A surface that sets greasy side chains among charged ones poses an awkward problem: a binder has to cover the first kind without stranding the second away from water. The site here, on a BTB domain-containing protein from the Closterium peracerosum-strigosum-littorale complex, mixed leucine, methionine and tyrosine with acidic and basic residues. The binder was a nanobody of 115 residues. All structures and binding effects were predicted by evaluating computer-built interfaces, and none was measured.

Target sequence: MFSSGFQEERSRLVQIQDMDRATLKLLLAFMYSGVLDMTSAKSRELELLNAADKYGVEELKQYLELPLCALLSTVNAFELLRASERHDVPHLKEASVEHIIHKMDREESAIILKEMMFGDDMTERVLAGTIMERLWLSKP

Starting nanobody: QVQLQESGGGLVQAGGSLRLSCAASGSISSDNLMTWYRQAPGKQREWVATMLSDGDTIYASSVEGRFTLSRDNAKNTVYLQMNSLKPEDTAVYYCNLIQEKRQYWGQGTQVTVSS

Computed backbone of the complex, before any changes:
């Protein structure tokens, strides 16, 4: 059911407009200079990846992989894995998989992988399958 | 499938004004970016200003307050009003359209600001 007064939709629209302006300035500056101002891009890496993918700026997508890999942590590894699949950035995807396999507690990652495998999202199941296959092949 | 034509360039004294036009023809998506870039001899291409499909505008700091974008949706034309022109604004001005992950460029229009 759709409602014009739905607060979540209005909040999302306002946030998108605000992020798009600052993020678009960084995207546009990159397109003509080939250089990203890393100070201005701090805390905007995922938004900028999304904008670069939306507008087909493949060089910026590749440029962002190293900064995003440097941000990998146990708390964000699955988020970055999902973003890497959504935006087709394979170095980040591989780094995210490696982090989940080698840096996360196996019991904690297994809970998340089980939820992904048995959920109703095909992309989630494919990602979980990729990790499970890597874990199988790495058995002692 | 999309063609862009810039017009309105020319020679003007410092402090003067010019209005550039970028007319788009062909299949124009409702979700697009129309951007002005400029390139002076011997320098890298510089972003100037962008019009979003919803009419919002963004300006480079070097031109903010002096340049204004506007749009005529019936003509698929974006205008760049350039006021308080300085010699350093001298450049070839290019119109760019991004839509559906493709870029289209016009041939450019020369703007020359004499002191």
């Amino acid at each position: 059911m759709f409602s014009s007064g739905f607060q979540e939709e209005r909040s999302r629209l306002v946030q998108i407009q605000d992020m798009d302006r600052a993020t678009l300035k960084l995207l546009l500056a990159f397109m003509y200079s080939g250089v990203l101002d890393m100070t201005s891009a701090k805390s905007r890496e995922l938004e900028l990846l999304n904008a670069a993918d939306k507008y087909g700026v493949e060089e910026l997508k590749q440029y962002l992989e190293l900064p995003l890999c440097a941000l990998l942590s146990t708390v964000n590894a699955f988020e970055l894995l999902r973003a890497s699949e959504r935006h087709d950035v394979p170095h980040l995807k591989e780094a995210s998989v490696e982090h989940i396999i080698h840096k996360m507690d196996r019991e904690e990652s297994a809970i998340i992988l089980k939820e992904m495998m048995f959920g109703d999202d095909m992309t989630e199941r494919v990602l979980a399958g990729t990790i499970m296959e890597r874990l199988w092949l790495s058995k002692p | 499938q999309v063609q862009l034509q810039e017009s309105g360039g020319g020679l003007v004294q410092a402090g003067g004004s010019l209005r550039l036009s970028c007319a788009a023809s062909g299949s124009i998506s409702s979700d697009n970016l129309m951007t002005w870039y400029r390139q002076a001899p011997g320098k890298q291409r510089e972003w100037v200003a962008t019009m979003l499909s919803d009419g919002d505008t963004i300006y480079a700091s070097s031109v903010e307050g002096r340049f204004t974008l506007s749009r005529d949706n019936a003509k698929n034309t974006v205008y760049l009003q350039m006021n308080s022109l300085k010699p350093e604004d001298t450049a070839v001005y290019y119109c760019n359209l991004i839509q559906e992950k493709r870029q289209y460029w016009g041939q450019g229009t020369q703007v020359t600001v004499s002191s």

Numbering runs straight along each chain, without an antibody scheme. Every replacement was made in the binder, on the best design so far, called the template.

## Variant 1: D31L+I98W

In the starting binder, D31 in CDR1 formed a salt bridge with target K54, and I98 in CDR3 lay against target M31 and Y55. With D31L+I98W, the complex was predicted to be tighter, and this became the template.

The pose shifted. L31 rested on target K54 and Y55, while W98 covered M31 and V57 and hydrogen-bonded to the Y55 backbone. Tryptophan offers both a broad face and a hydrogen-bond donor, which may have suited this patch, though neither replacement was tested alone.

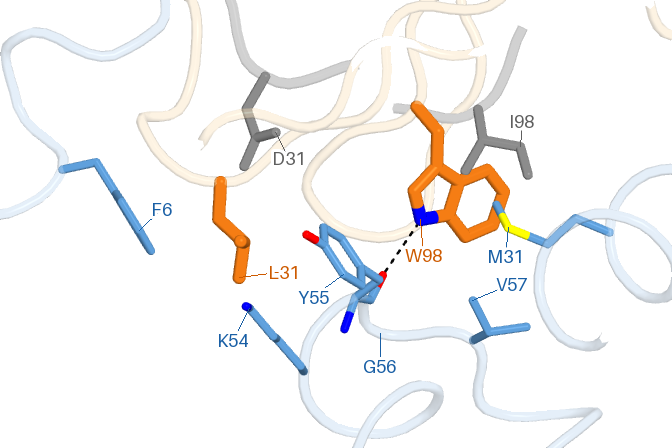
I98W and D31L near target M31, K54, Y55 and V57, with old side chains gray, new ones orange and target residues blue. Each close-up shows one of several predicted models, with close polar atoms joined by dashes; the text follows the consensus of the predictions, so the two can differ.

## Variant 2: L52F

Binder L52, in CDR2, touched target L24. With L52F, the modelled complex was less stable, and the template stayed.

The variant had no reliable placement on the target. A rigid ring may have been too bulky for the space that leucine occupied.

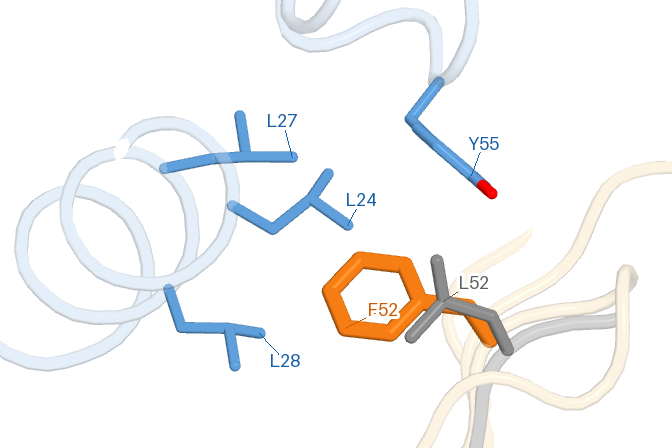
L52F near target L24, L27, L28 and Y55.

## Variant 3: L52F+I58Q

The same replacement was joined by one at I58, a CDR2 residue lying against target K25. Predicted binding for L52F+I58Q went sharply downward, so neither was kept.

Again the binder found no dependable pose. Since L52F had unsettled it alone, this said little about glutamine beside an unchanged L52.

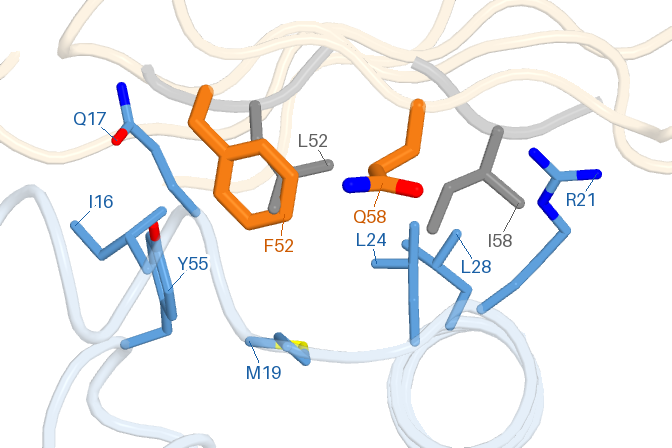
I58Q and L52F near target M19, R21, L24 and Y55.

## Variant 4: I58Q+Y59F

Binder I58 contacted target K25, which its neighbor Y59 only grazed. In the model, I58Q+Y59F favored binding, and the pair was carried forward.

The binder moved again. Q58 hydrogen-bonded to the backbone of target M19 and R21 and touched L24. F59 made a backbone hydrogen bond to R21, and framework E64 gained a salt bridge to that arginine, while binder Y37 and R45 let go of target Y32. An amide can pair with exposed backbone as isoleucine cannot, a plausible advantage here.

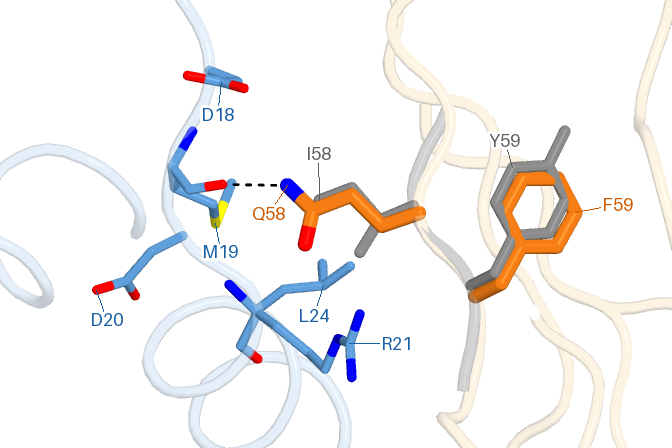
I58Q and Y59F near target M19, R21 and L24, with the old binder laid onto the new pose.

## Variant 5: Q103P

Q103, in the binder's CDR3, touched target M31 and hydrogen-bonded to its backbone. The computed verdict on Q103P was neutral, and the template was retained.

Proline made no lasting contact, suggesting that glutamine had contributed little. An unfavorable approach between binder D56 and target D18 also disappeared and may have offset the loss.

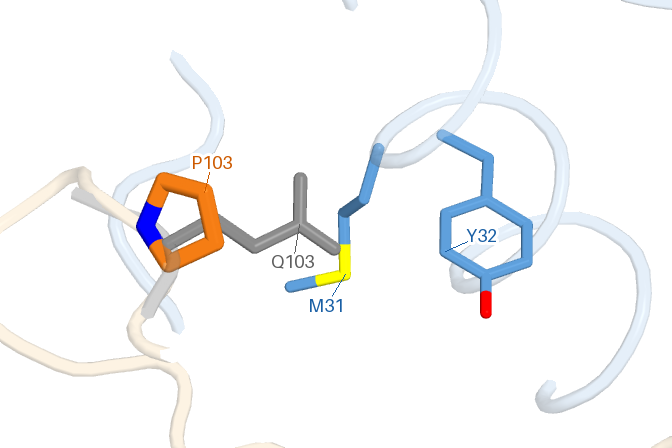
Q103P near target M31 and Y32.

## Variant 6: S53Y

Binder S53, in CDR2, held target Y55 through two hydrogen bonds, one involving backbone. Computationally, S53Y bound less well than the template and was dropped.

Tyrosine kept the backbone bond and leaned on target K54 and Y55, but the other bond vanished. The added surface apparently did not replace a small, well-placed hydroxyl.

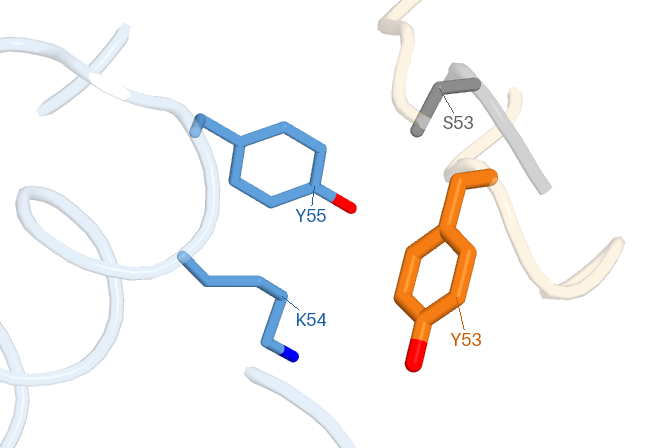
S53Y near target K54 and Y55.

## Variant 7: F59W+W98V

Binder F59 made a backbone bond to target R21, while W98 spanned target M31 and V57 and bonded to the Y55 backbone. The complex bearing F59W+W98V was predicted to be much looser, and the template stood.

W59 preserved its bond, but V98 reached only M31. Binder L33 also lost target M31, and Q58 lost its bond to R21. Shrinking position 98 was the likelier cause, though it was not isolated.

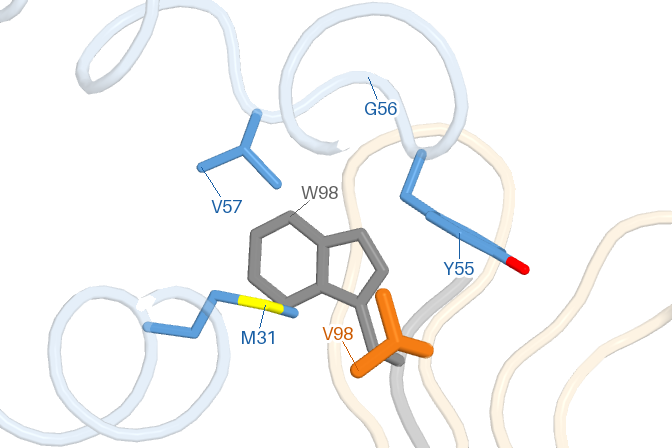
W98V near target M31, Y55, G56 and V57.

## Variant 8: N32M+L33N

In CDR1, binder N32 brushed target Y55, and L33 sat against M31 and Y55. Given N32M+L33N, the complex was expected to be far less stable, so the pair was discarded.

No convincing pose emerged. Putting an amide against a nonpolar patch could have been costly, although methionine at 32 might also have disturbed the loop.

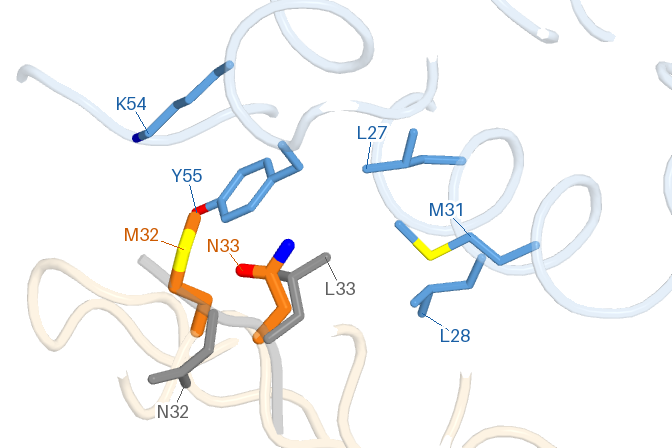
L33N and N32M near target M31, K54 and Y55, with the variant laid onto the earlier design's pose.

## Variant 9: Q103M

Binder Q103 still touched target M31 and bonded to its backbone. For Q103M, the predicted direction of binding was upward, and it entered the template.

Methionine gave up the hydrogen bond but stayed against M31. Binder D56 no longer crowded target D18, but that had also happened with proline, to no net benefit. Flexible, nonpolar contact with M31 therefore seemed the better explanation.

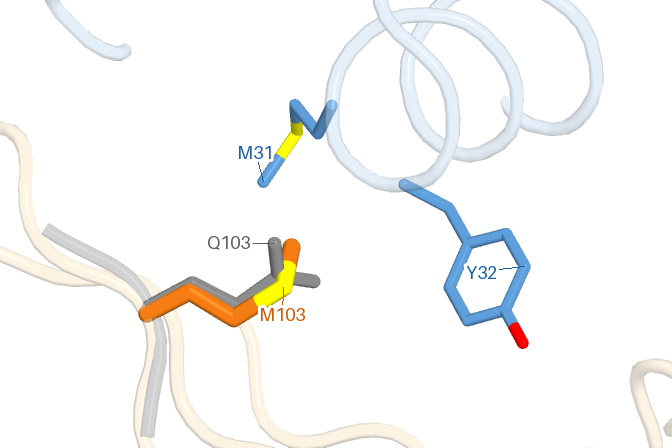
Q103M near target M31 and Y32.

## Variant 10: S53D+F59Q

Binder S53 had its two hydrogen bonds to target Y55, and F59 its backbone bond to R21. S53D+F59Q disfavored binding in the model and was not adopted.

Both backbone bonds survived. Like tyrosine earlier, D53 touched target K54 and Y55 but lacked serine's other bond, and it formed no salt bridge with the lysine. That repeated loss pointed toward position 53, without clearing F59Q.

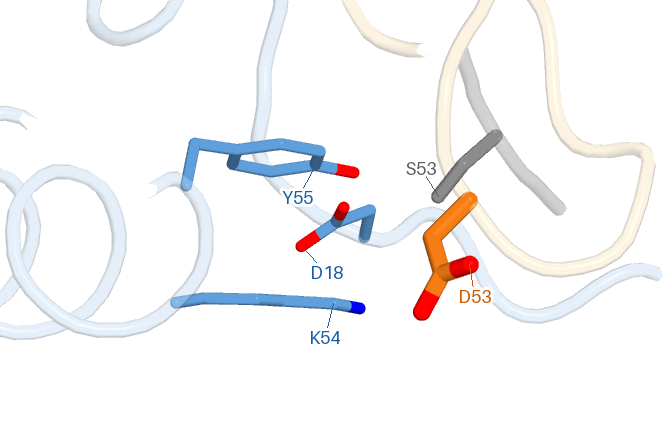
S53D near target D18, K54 and Y55.

## Variant 11: Q58L+W98I

Binder Q58 bonded to the backbone of target M19 and R21, and W98 to that of Y55, each also making nonpolar contacts. The prediction for Q58L+W98I was strongly unfavorable, leaving the template unchanged.

The binder could not be placed with confidence. Neither new side chain can form hydrogen bonds, so two separate anchors were probably lost together.

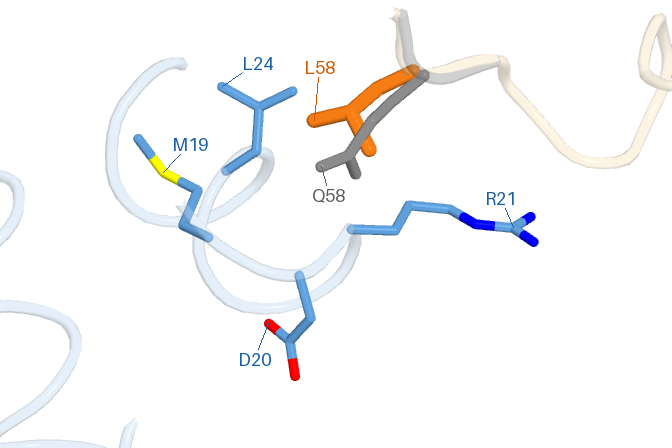
Q58L near target M19, D20, R21 and L24, with the variant laid onto the earlier design's pose.

## Variant 12: L52V+D54G

Binder L52 now rested on target D18, and binder D54, also in CDR2, held its negative charge close to that same aspartate. In the calculations, L52V+D54G compared unfavorably with the template and was set aside.

V52 still touched D18, G54 made no stable contact, and binder Q58 lost its bond to target R21. Any relief from repulsion was perhaps outweighed by a shorter side chain or a floppier loop.

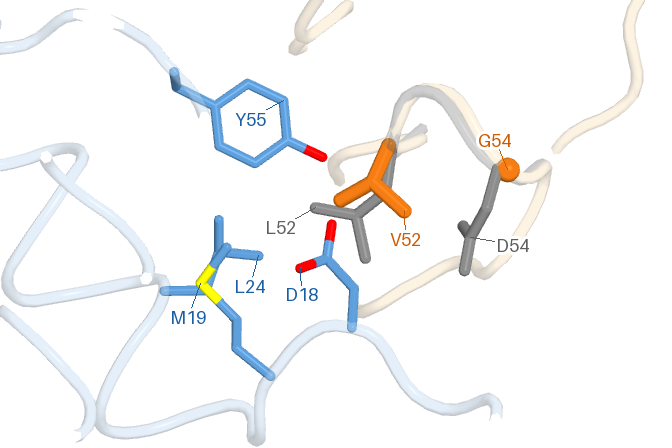
L52V and D54G near target D18, M19, L24 and Y55.

## Variant 13: T35Q

Binder T35, at the end of CDR1, scarcely reached target L28. With T35Q, the predicted complex was far looser, and threonine stayed.

Glutamine did contact L28, so the contacts alone did not explain the result. Crowding, or an amide buried without a partner, was possible.

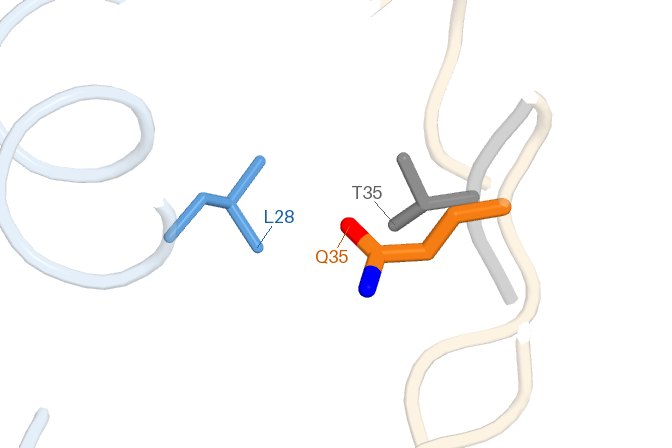
T35Q near target L28.

## Variant 14: L52R+D54W

Binder L52 and D54 both faced target D18, one touching it and the other bringing a like charge near. With L52R+D54W, the modelled complex became much less stable, and both were rejected.

Arginine might in principle have paired with D18, but no trustworthy pose was found. Two large side chains may have overfilled this region.

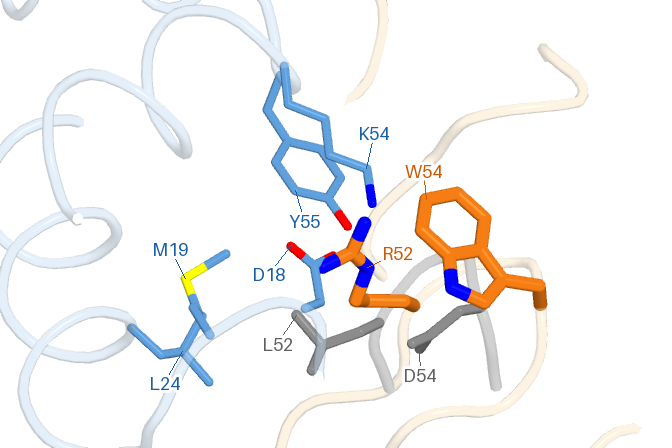
L52R and D54W near target D18, M19, L24 and Y55, with the variant laid onto the earlier design's pose.

## Variant 15: F59Y

Binder F59 bonded to target R21 through backbone, and F59Y restored the starting residue. Predicted binding moved in neither direction, so the template kept phenylalanine.

Y59 only skimmed R21. That this mattered so little suggested that I58Q had supplied most of the gain in variant 4.

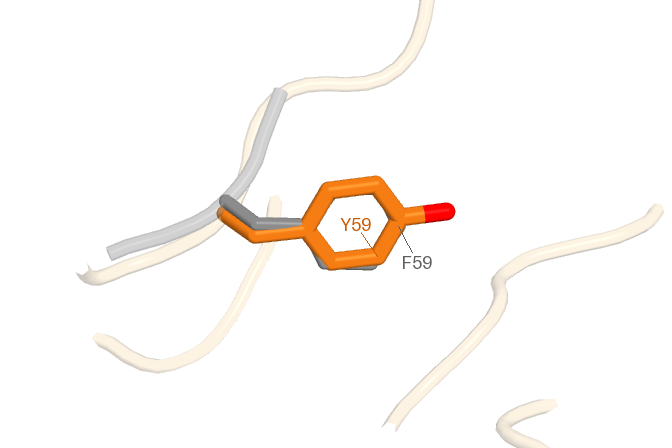
F59Y, with no target residue close enough to be drawn.

## Variant 16: L33I+D54T

Binder L33 lay against target M31 and Y55, and D54 remained near the like-charged target D18. L33I+D54T favored binding in the model and became the template.

I33 kept both contacts, while T54 touched D18 and hydrogen-bonded to it. Binder L52 gained target Y55, and binder D56 gained I16 and Q17. Turning a repulsion into a hydrogen bond was an attractive explanation, though L33I may have contributed.

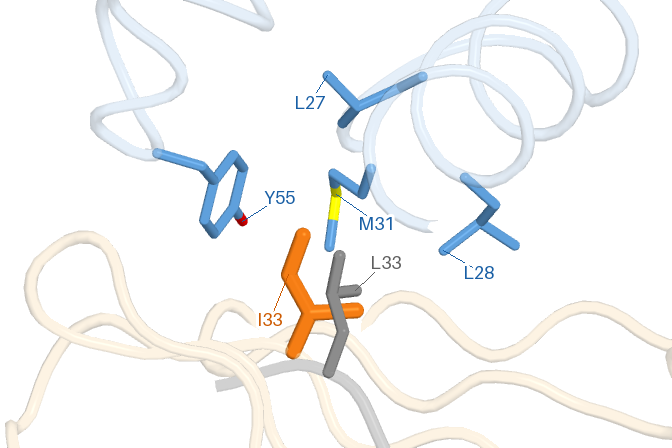
L33I near target L27, L28, M31 and Y55.

## Variant 17: T54N+W98L

Binder T54 bonded to target D18, and W98 engaged target M31, V57 and the Y55 backbone. The computed call on T54N+W98L was strongly unfavorable, and the template held.

N54 hardly reached target I16 and D18, and L98 retained only M31. Binder W47 lost target L28, and D56 lost I16 and Q17. Both replacements gave up a hydrogen bond, so both may have hurt.

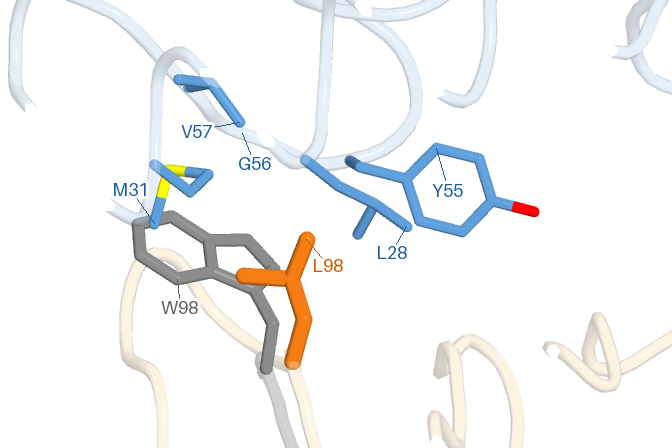
W98L near target L28, M31, Y55 and V57.

## Variant 18: L31D+Q58I

Binder L31 rested on target K54 and Y55, while Q58 touched L24 and bonded to the M19 and R21 backbone. L31D+Q58I restored two starting residues. Computationally, it bound far less well than the template and was not kept.

No well-defined pose remained. Residues that had fitted the original arrangement apparently no longer suited the shifted interface.

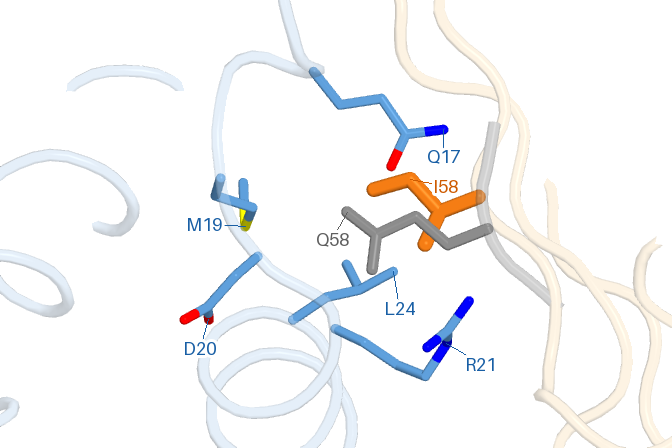
Q58I near target M19, D20, R21 and L24.

## What this target wants

The best design was variant 16, carrying D31L+L33I+D54T+I58Q+Y59F+I98W+Q103M. It had a confidently modelled interface and was predicted to bind far better than the start.

Final nanobody: QVQLQESGGGLVQAGGSLRLSCAASGSISSLNIMTWYRQAPGKQREWVATMLSTGDTQFASSVEGRFTLSRDNAKNTVYLQMNSLKPEDTAVYYCNLWQEKRMYWGQGTQVTVSS

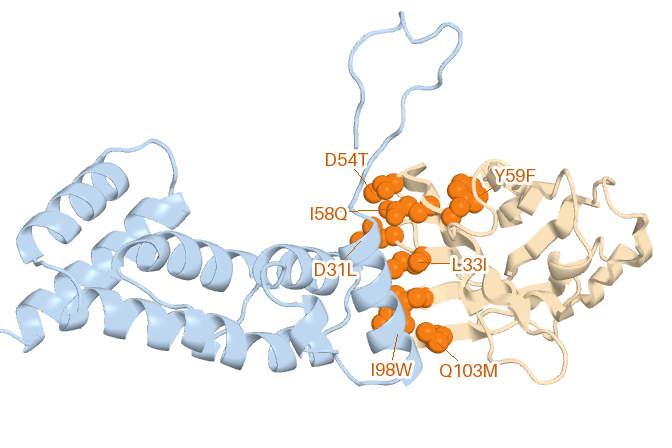
The whole final complex, with the target pale blue, the binder pale orange and side chains that differ from the start as orange spheres.

The predictions favored nonpolar cover over target M31, Y55 and V57, supplied by the binder's L31, I33, W98 and M103. Tryptophan at 98 also bonded to backbone, and every variant with an aliphatic residue in its place fared much worse, although each carried a second replacement. Framework W47, T50 and W105, never varied, covered the target helix from L24 to Y32.

Along the target's I16 to R21 stretch, the predictions favored polar partners: glutamine at binder 58 for the exposed backbone and threonine at 54 for D18, supported by D56's bonds to backbone and E64's salt bridge to R21. Serine suited 53, leucine suited 52, and either phenylalanine or tyrosine served at 59.

The models argued against bulk at binder positions 35, 52 and 53 and, less directly because these came in pairs, against a polar residue at 33, a negative charge at 54 or a purely greasy side chain at 58.